# Interface replacements in a minibinder against Neisseria glutaredoxin

The target is Neisseria glutaredoxin: MPNLYFYSSLCPDTPPFDAALQELGVEYEAIDITESMANLKRFLQVRDTADAYASRRGTLSVGVPVLITDDGDYVFMPDELKACFSQ

The starting minibinder is: GLSLKEIIEKFKKLVKEQIESIPDEEIKKKLKEILKILDKIEKEDNKEKKKKKLEYLIHEEIMEVLAEPDLEKRDELAKELFELKEELKKEVKQ

All structures and effects on binding described here are computed, and none is measured.

## Step 1: Ile27→Tyr, Leu66→Trp

Binder Ile27, in helix 2, rests on target Leu60, while Leu66, in helix 3, sits among target Leu40, Leu44, Arg47 and Val62. The variant ranks far worse than the starting design, which remains the incumbent. No reliable complex emerges, possibly because tryptophan is too bulky for this site.

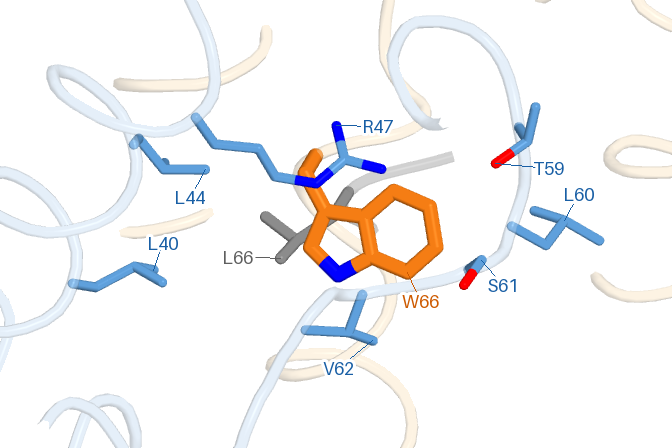
Leu66→Trp, with the old side chain gray, the new one orange and target residues, including Leu40, Leu44, Arg47 and Val62, blue. Here and below, any dashes link polar atoms that lie close in one sampled model; the text goes by what most predictions agree on, which may be fewer bonds.

## Step 2: Glu60→Asn, Asp75→Ala, Phe82→Ala

Binder Phe82, in helix 4, lies against target Thr34, Ser36, Met37 and Leu40. Binder Glu60 grazes target Leu10, and Asp75 grazes target Met37 and Leu44. The replacements are predicted to diminish binding greatly. The binder's placement becomes uncertain, with loss of the large hydrophobic ring the likeliest cause.

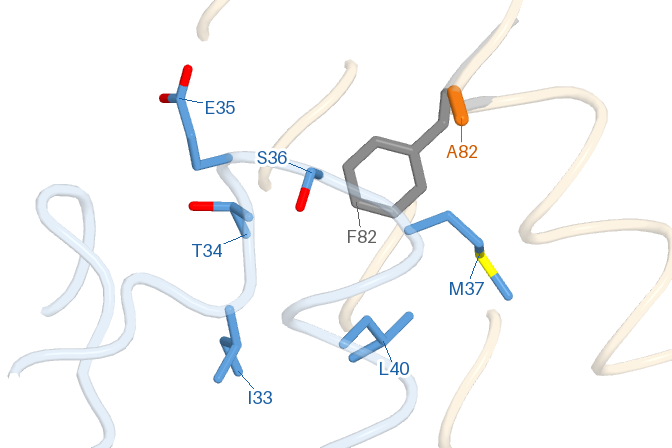
Phe82→Ala, overlaid on the incumbent's pose, near target Thr34, Met37 and Leu40.

## Step 3: Tyr56→Phe, Asp75→Ser

Binder Tyr56, in helix 3, leans on target Leu10, and Asp75 skims target Met37 and Leu44. This pair ranks much worse. Phe56 holds no lasting contact, and Ser75 only brushes target Met37. Releasing target Leu10 may contribute, although the two effects cannot be separated.

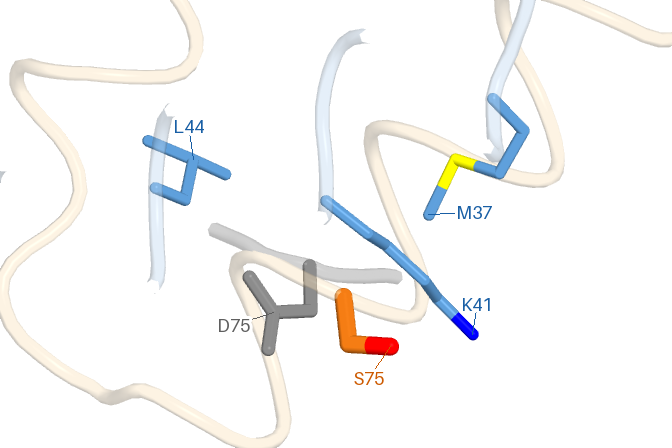
Asp75→Ser beside target Met37, Lys41 and Leu44.

## Step 4: Glu60→Pro, Leu66→Phe

Binder Glu60 lightly touches target Leu10, whereas Leu66 fills the site around target Leu40 and Val62. The variant is predicted to bind far worse and has no dependable pose. Proline may disrupt helix 3, and a rigid ring may fit poorly where leucine sits.

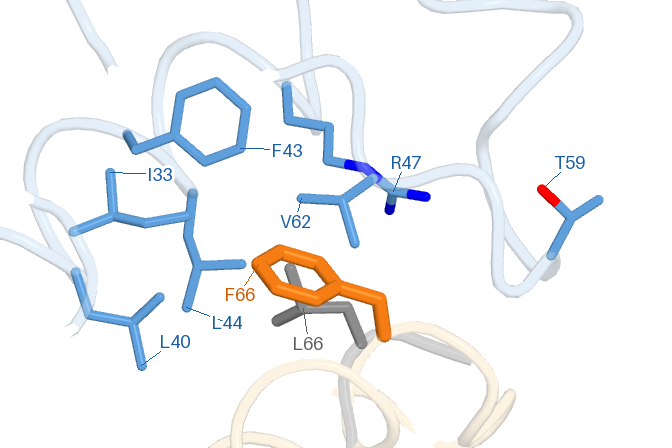
Leu66→Phe among target Leu40, Leu44, Arg47 and Val62.

## Step 5: Glu64→Met, Arg74→Ile, Lys85→Asn

Binder Glu64 contacts target Leu60. In helix 4, Arg74 lies on target Leu44, near Arg47, and forms a salt bridge with target Asp48, while Lys85 hydrogen-bonds to the target backbone at Thr34 and Glu35. The combination ranks far worse. Met64 and Asn85 disengage, Ile74 keeps only target Leu44, and binder Leu71 meets target Asp48. Losing the charge pair probably contributes.

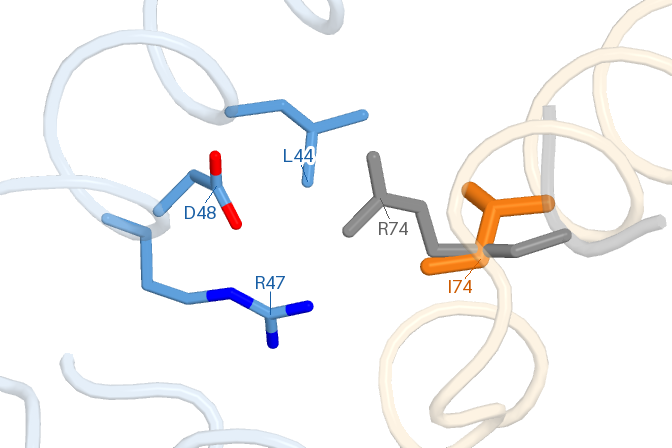
Arg74→Ile opposite target Leu44, Arg47 and Asp48.

## Step 6: Tyr56→Asn, Ile62→Met, Asp75→Ser

Binder Tyr56 covers target Leu10. Binder Ile62 just reaches target Thr34 and Leu40, as Asp75 does target Met37 and Leu44. Together the replacements are predicted to diminish binding sharply. The modelled complex is too uncertain for contacts to explain why.

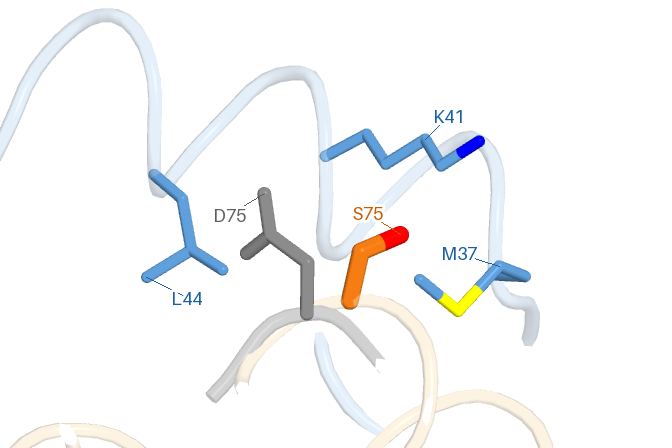
Asp75→Ser with target Met37, Lys41 and Leu44.

## Step 7: Ile27→Val, His59→Leu, Asp75→Met

Binder Ile27 meets target Leu60, His59 in helix 3 spans target Leu10 and Thr34, and Asp75 skims target Met37 and Leu44. The result ranks much worse. Val27 and Leu59 keep their partners, Met75 settles against target Met37 and Lys41, and binder Lys85 loses its hydrogen bonds. These changes do not clearly explain so large a drop.

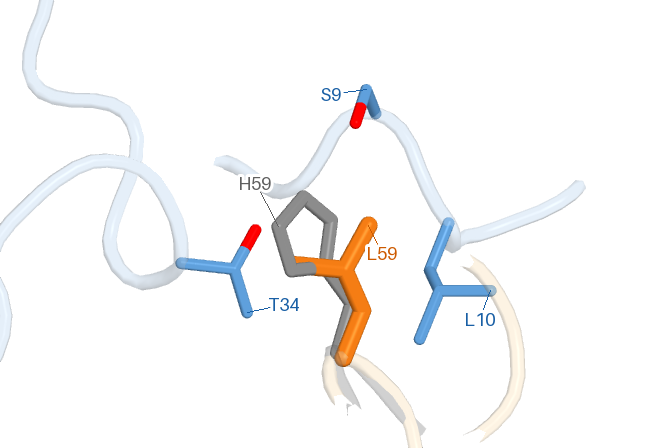
His59→Leu near target Ser9, Leu10 and Thr34.

## Step 8: His59→Ile, Met63→Phe, Leu66→Tyr

Along binder helix 3, His59 contacts target Leu10 and Thr34, Met63 contacts target Ser8, Thr34 and Val62, and Leu66 reaches the target helix bearing Leu40, Leu44 and Arg47. This design is predicted to bind worse. Ile59 retains both neighbours and Phe63 spreads more widely, but Tyr66 leaves the target helix for the Leu60–Val62 loop, hydrogen-bonding to its backbone. That bond may not repay the abandoned packing.

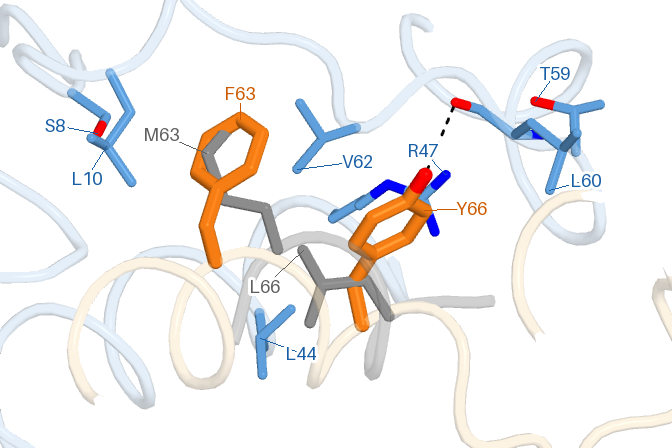
Leu66→Tyr and Met63→Phe with target Ser8, Leu44, Leu60 and Val62.

## Step 9: Met63→His, Ala67→Leu

Binder Met63 lies across target Ser8, Thr34 and Val62, and Ala67, a turn along, nestles against target Thr59 and Leu60. The pair ranks far worse. His63 engages only target Ser8, adding a hydrogen bond, and Leu67 keeps only target Leu60. A polar ring likely replaces methionine's packing poorly, and leucine may crowd the loop.

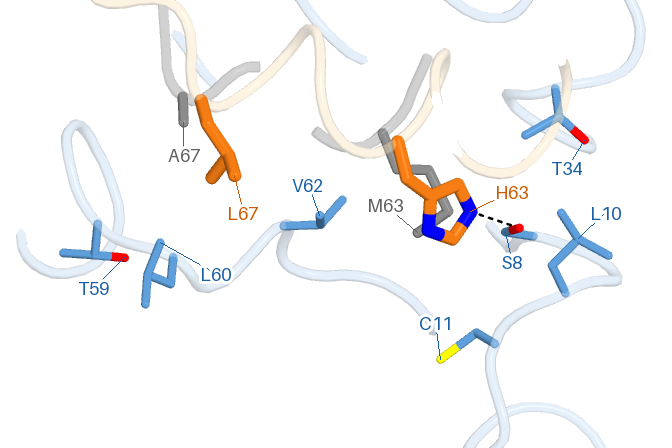
Met63→His and Ala67→Leu facing target Ser8, Thr34, Thr59 and Leu60.

## Step 10: Asp24→Lys, His59→Ile

Asp24, in a binder loop, has no consistent partner, while His59 rests on target Leu10 and Thr34. These replacements are predicted to boost binding, and both enter the new incumbent. Lys24 grazes target Gly58, Ile59 preserves histidine's contacts, and binder Lys85 loses its hydrogen bonds, which thus appear dispensable. Isoleucine may suit the nonpolar surface, but it also appears in step 8, so the charge reversal could matter as much.

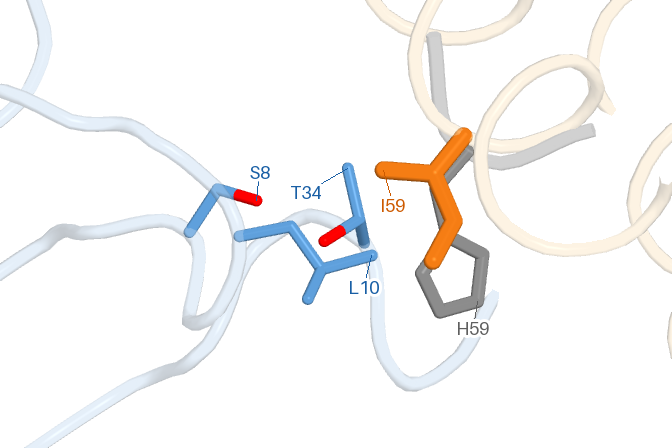
His59→Ile near target Ser8, Leu10 and Thr34.

## Step 11: Leu66→Ile, Asp75→Pro, Lys79→Arg

Binder Leu66 occupies the site between target Leu44 and Val62, while Asp75 and Lys79 both brush target Met37. Against the new incumbent, the variant ranks far worse and cannot be placed reliably. Proline, which lacks a backbone hydrogen-bond donor, plausibly destabilizes helix 4.

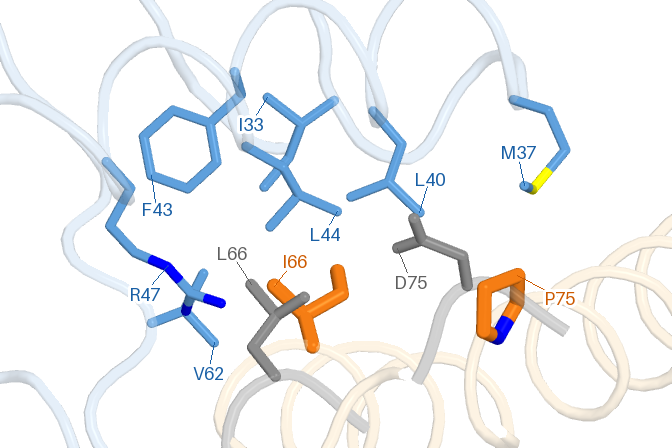
Leu66→Ile and Asp75→Pro with target Met37, Leu40, Leu44 and Val62.

## Step 12: Lys30→Met, Phe82→Asn

Binder Lys30, in helix 2, flanks target Leu60, and Phe82 covers target Thr34 through Met37, plus Leu40. Predicted binding is much worse, with no well-defined pose. As in step 2, the missing ring is the main suspect, since small, polar asparagine offers little hydrophobic surface.

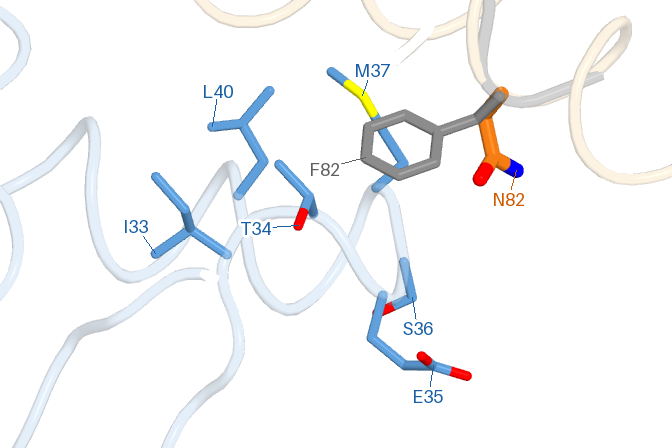
Phe82→Asn, overlaid on the incumbent's pose, beside target Thr34, Met37 and Leu40.

## Step 13: Ile59→Gly, Ala78→Gly

Binder Ile59 contacts target Leu10 and Thr34, and Ala78, in helix 4, abuts target Met37. The double replacement ranks far worse. Both glycines scarcely reach those partners, and packing on target Leu44 and Leu60 thins, despite new polar links to target Gly58 and Lys41. Glycine probably costs both nonpolar surface and helix stability.

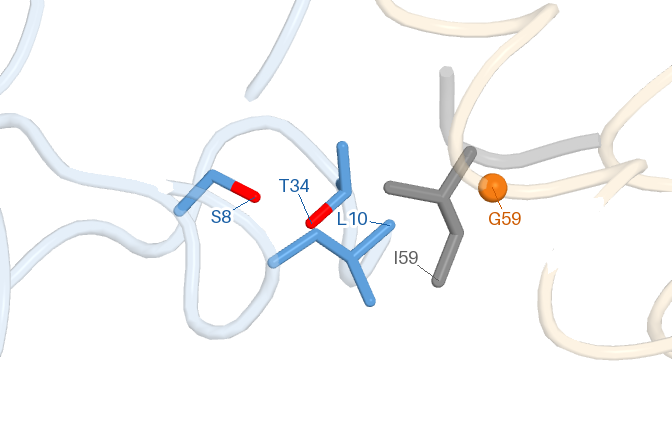
Ile59→Gly opposite target Ser8, Leu10 and Thr34.

## Step 14: Tyr56→Val, Leu66→Asp, Asp75→Tyr

Binder Tyr56 touches target Leu10, Leu66 sits among target Leu40, Leu44, Arg47 and Val62, and Asp75 skirts target Met37. This set is predicted to diminish binding severely. No trustworthy arrangement results, perhaps because burying a carboxylate among hydrophobic side chains is costly even near an arginine.

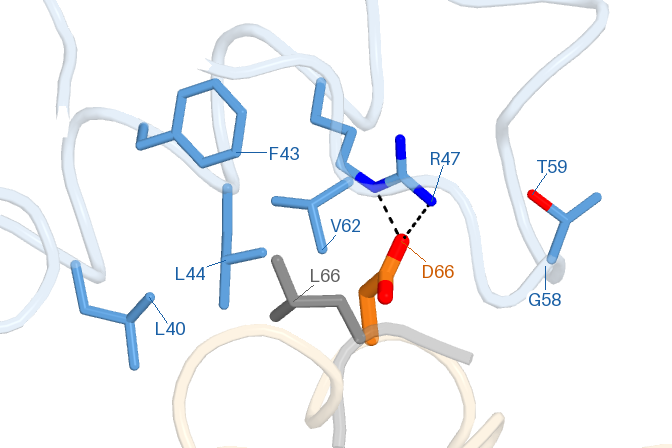
Leu66→Asp among target Leu40, Leu44, Arg47 and Val62.

## Step 15: Tyr56→Lys, Glu64→Val, Leu66→Ile

On binder helix 3, Tyr56 meets target Leu10, Glu64 meets target Leu60, and Leu66 meets target Leu40, Leu44, Arg47 and Val62. The variant ranks better and becomes the incumbent, carrying all three replacements. Each new side chain keeps the same partners. Valine may match target Leu60 better than a charged residue, and isoleucine may refine the fit, but no single contribution is isolated.

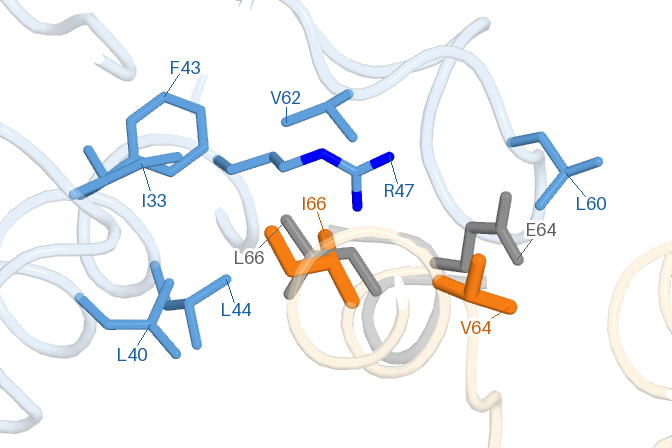
Leu66→Ile and Glu64→Val with target Leu40, Leu44, Leu60 and Val62.

## Step 16: Ile62→Leu, Ala78→Arg, Phe82→Leu

Binder Ile62 grazes target Thr34 and Leu40, Ala78 adjoins target Met37, and Phe82 contacts all three. The design is predicted to bind far worse, and its docking is unresolved. Arginine may overfill alanine's space, while leucine may cover less of the patch than phenylalanine.

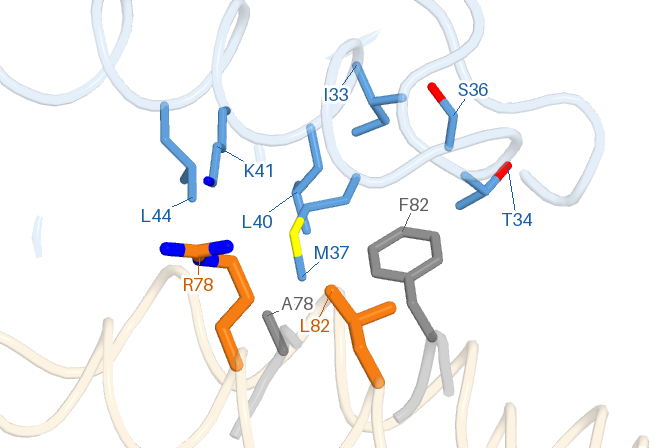
Phe82→Leu and Ala78→Arg around target Thr34, Met37 and Leu40.

## Step 17: Ala67→Leu, Arg74→Gln, Lys89→Arg

Binder Ala67 fits against target Thr59 and Leu60, while Arg74 and Lys89 form salt bridges with target Asp48 and Glu35, respectively. The trio ranks much worse. Both bridges vanish, although binder Asp75 gains one with target Lys41. Leu67 contacts target Leu60 and Val62, and binder Lys30 and Val64 release that leucine. Lost charge pairing and crowding are both plausible causes.

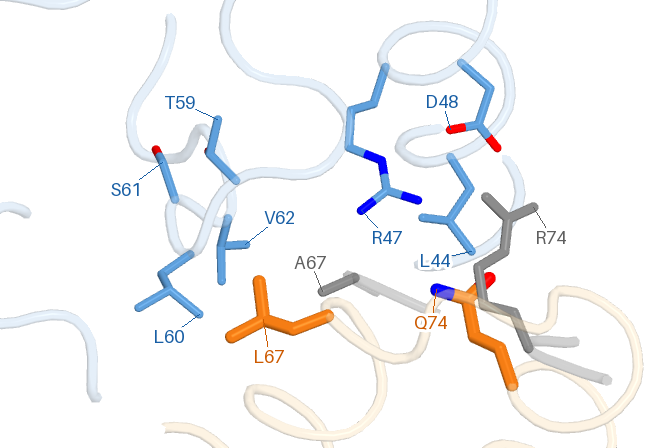
Ala67→Leu and Arg74→Gln near target Leu44, Asp48, Thr59 and Leu60.

## Step 18: Ala67→Ser, Leu71→Ile, Arg74→Gln

Binder Ala67 borders target Thr59 and Leu60, Leu71 brushes target Asp48, and Arg74 pairs with that aspartate. Predicted binding diminishes steeply. Ser67 trades packing for a hydrogen bond to the backbone of target Thr59, Ile71 disengages, and Gln74 holds only target Leu44. Binder Asp75 again pairs with target Lys41, apparently without compensating for arginine's bridge.

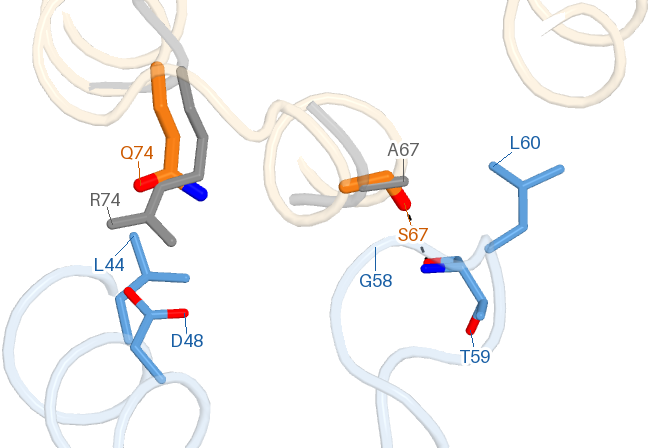
Ala67→Ser and Arg74→Gln beside target Leu44, Asp48 and Thr59.

## Step 19: Ile27→Val, Arg74→Lys, Lys85→Leu

Binder Ile27 rests on target Leu60, Arg74 engages target Leu44 and Asp48, and Lys85 skims target Thr34 and Glu35. This variant ranks far worse than the incumbent. Val27 hardly reaches its partner, and neither Lys74 nor Leu85 keeps a stable contact. Positive charge alone seems insufficient at binder position 74, where arginine's reach may matter.

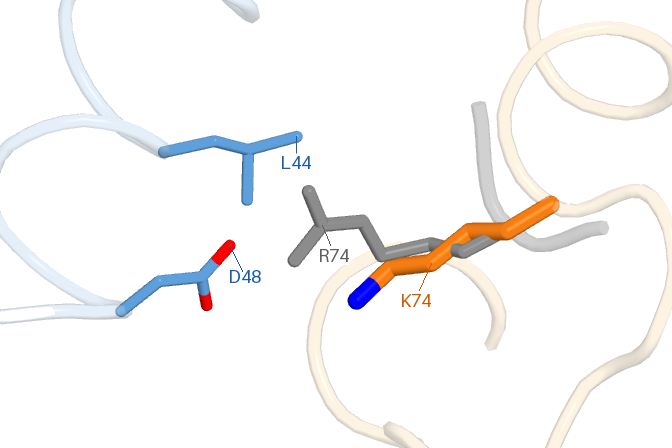
Arg74→Lys opposite target Leu44 and Asp48.

## The resulting design and what the predictions favor

The best design carries Asp24→Lys, Tyr56→Lys, His59→Ile, Glu64→Val and Leu66→Ile. It ranks far better than the start and has a confidently modelled interface.

Its sequence is: GLSLKEIIEKFKKLVKEQIESIPKEEIKKKLKEILKILDKIEKEDNKEKKKKKLEKLIIEEIMVVIAEPDLEKRDELAKELFELKEELKKEVKQ

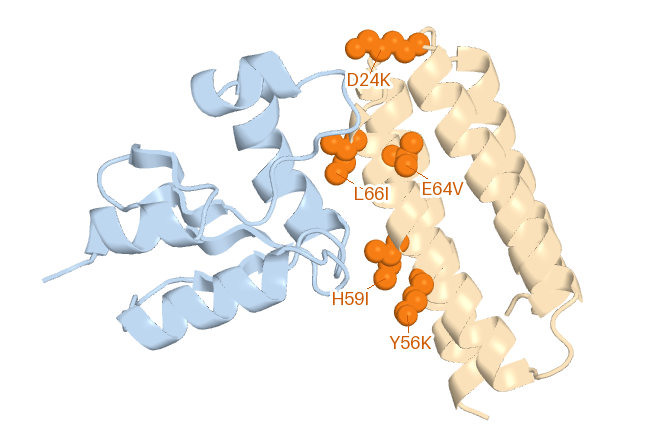
The final complex, with the target pale blue, the binder pale orange and side chains differing from the start as orange spheres.

Because every step combines replacements, preferences at single positions are inferences. The predictions favor a largely nonpolar face on binder helix 3: Ile59 against target Leu10 and Thr34, Met63 across target Ser8, Ile33, Thr34 and Val62, and a branched aliphatic residue at position 66 among target Leu40, Leu44, Arg47 and Val62. Binder Ile27, Lys30, Val64 and a small Ala67 surround target Leu60, and lysine suffices at position 56 to cover target Leu10.

On binder helix 4, they favor aromatic Phe82 and compact Ala78 at target Met37, with Arg74 paired to target Asp48 and Lys89 to target Glu35. They disfavor designs with aromatic or acidic residues at binder position 66, larger residues at 67, smaller ones at 82, substitutes for Arg74, or proline or glycine within the contacting helices.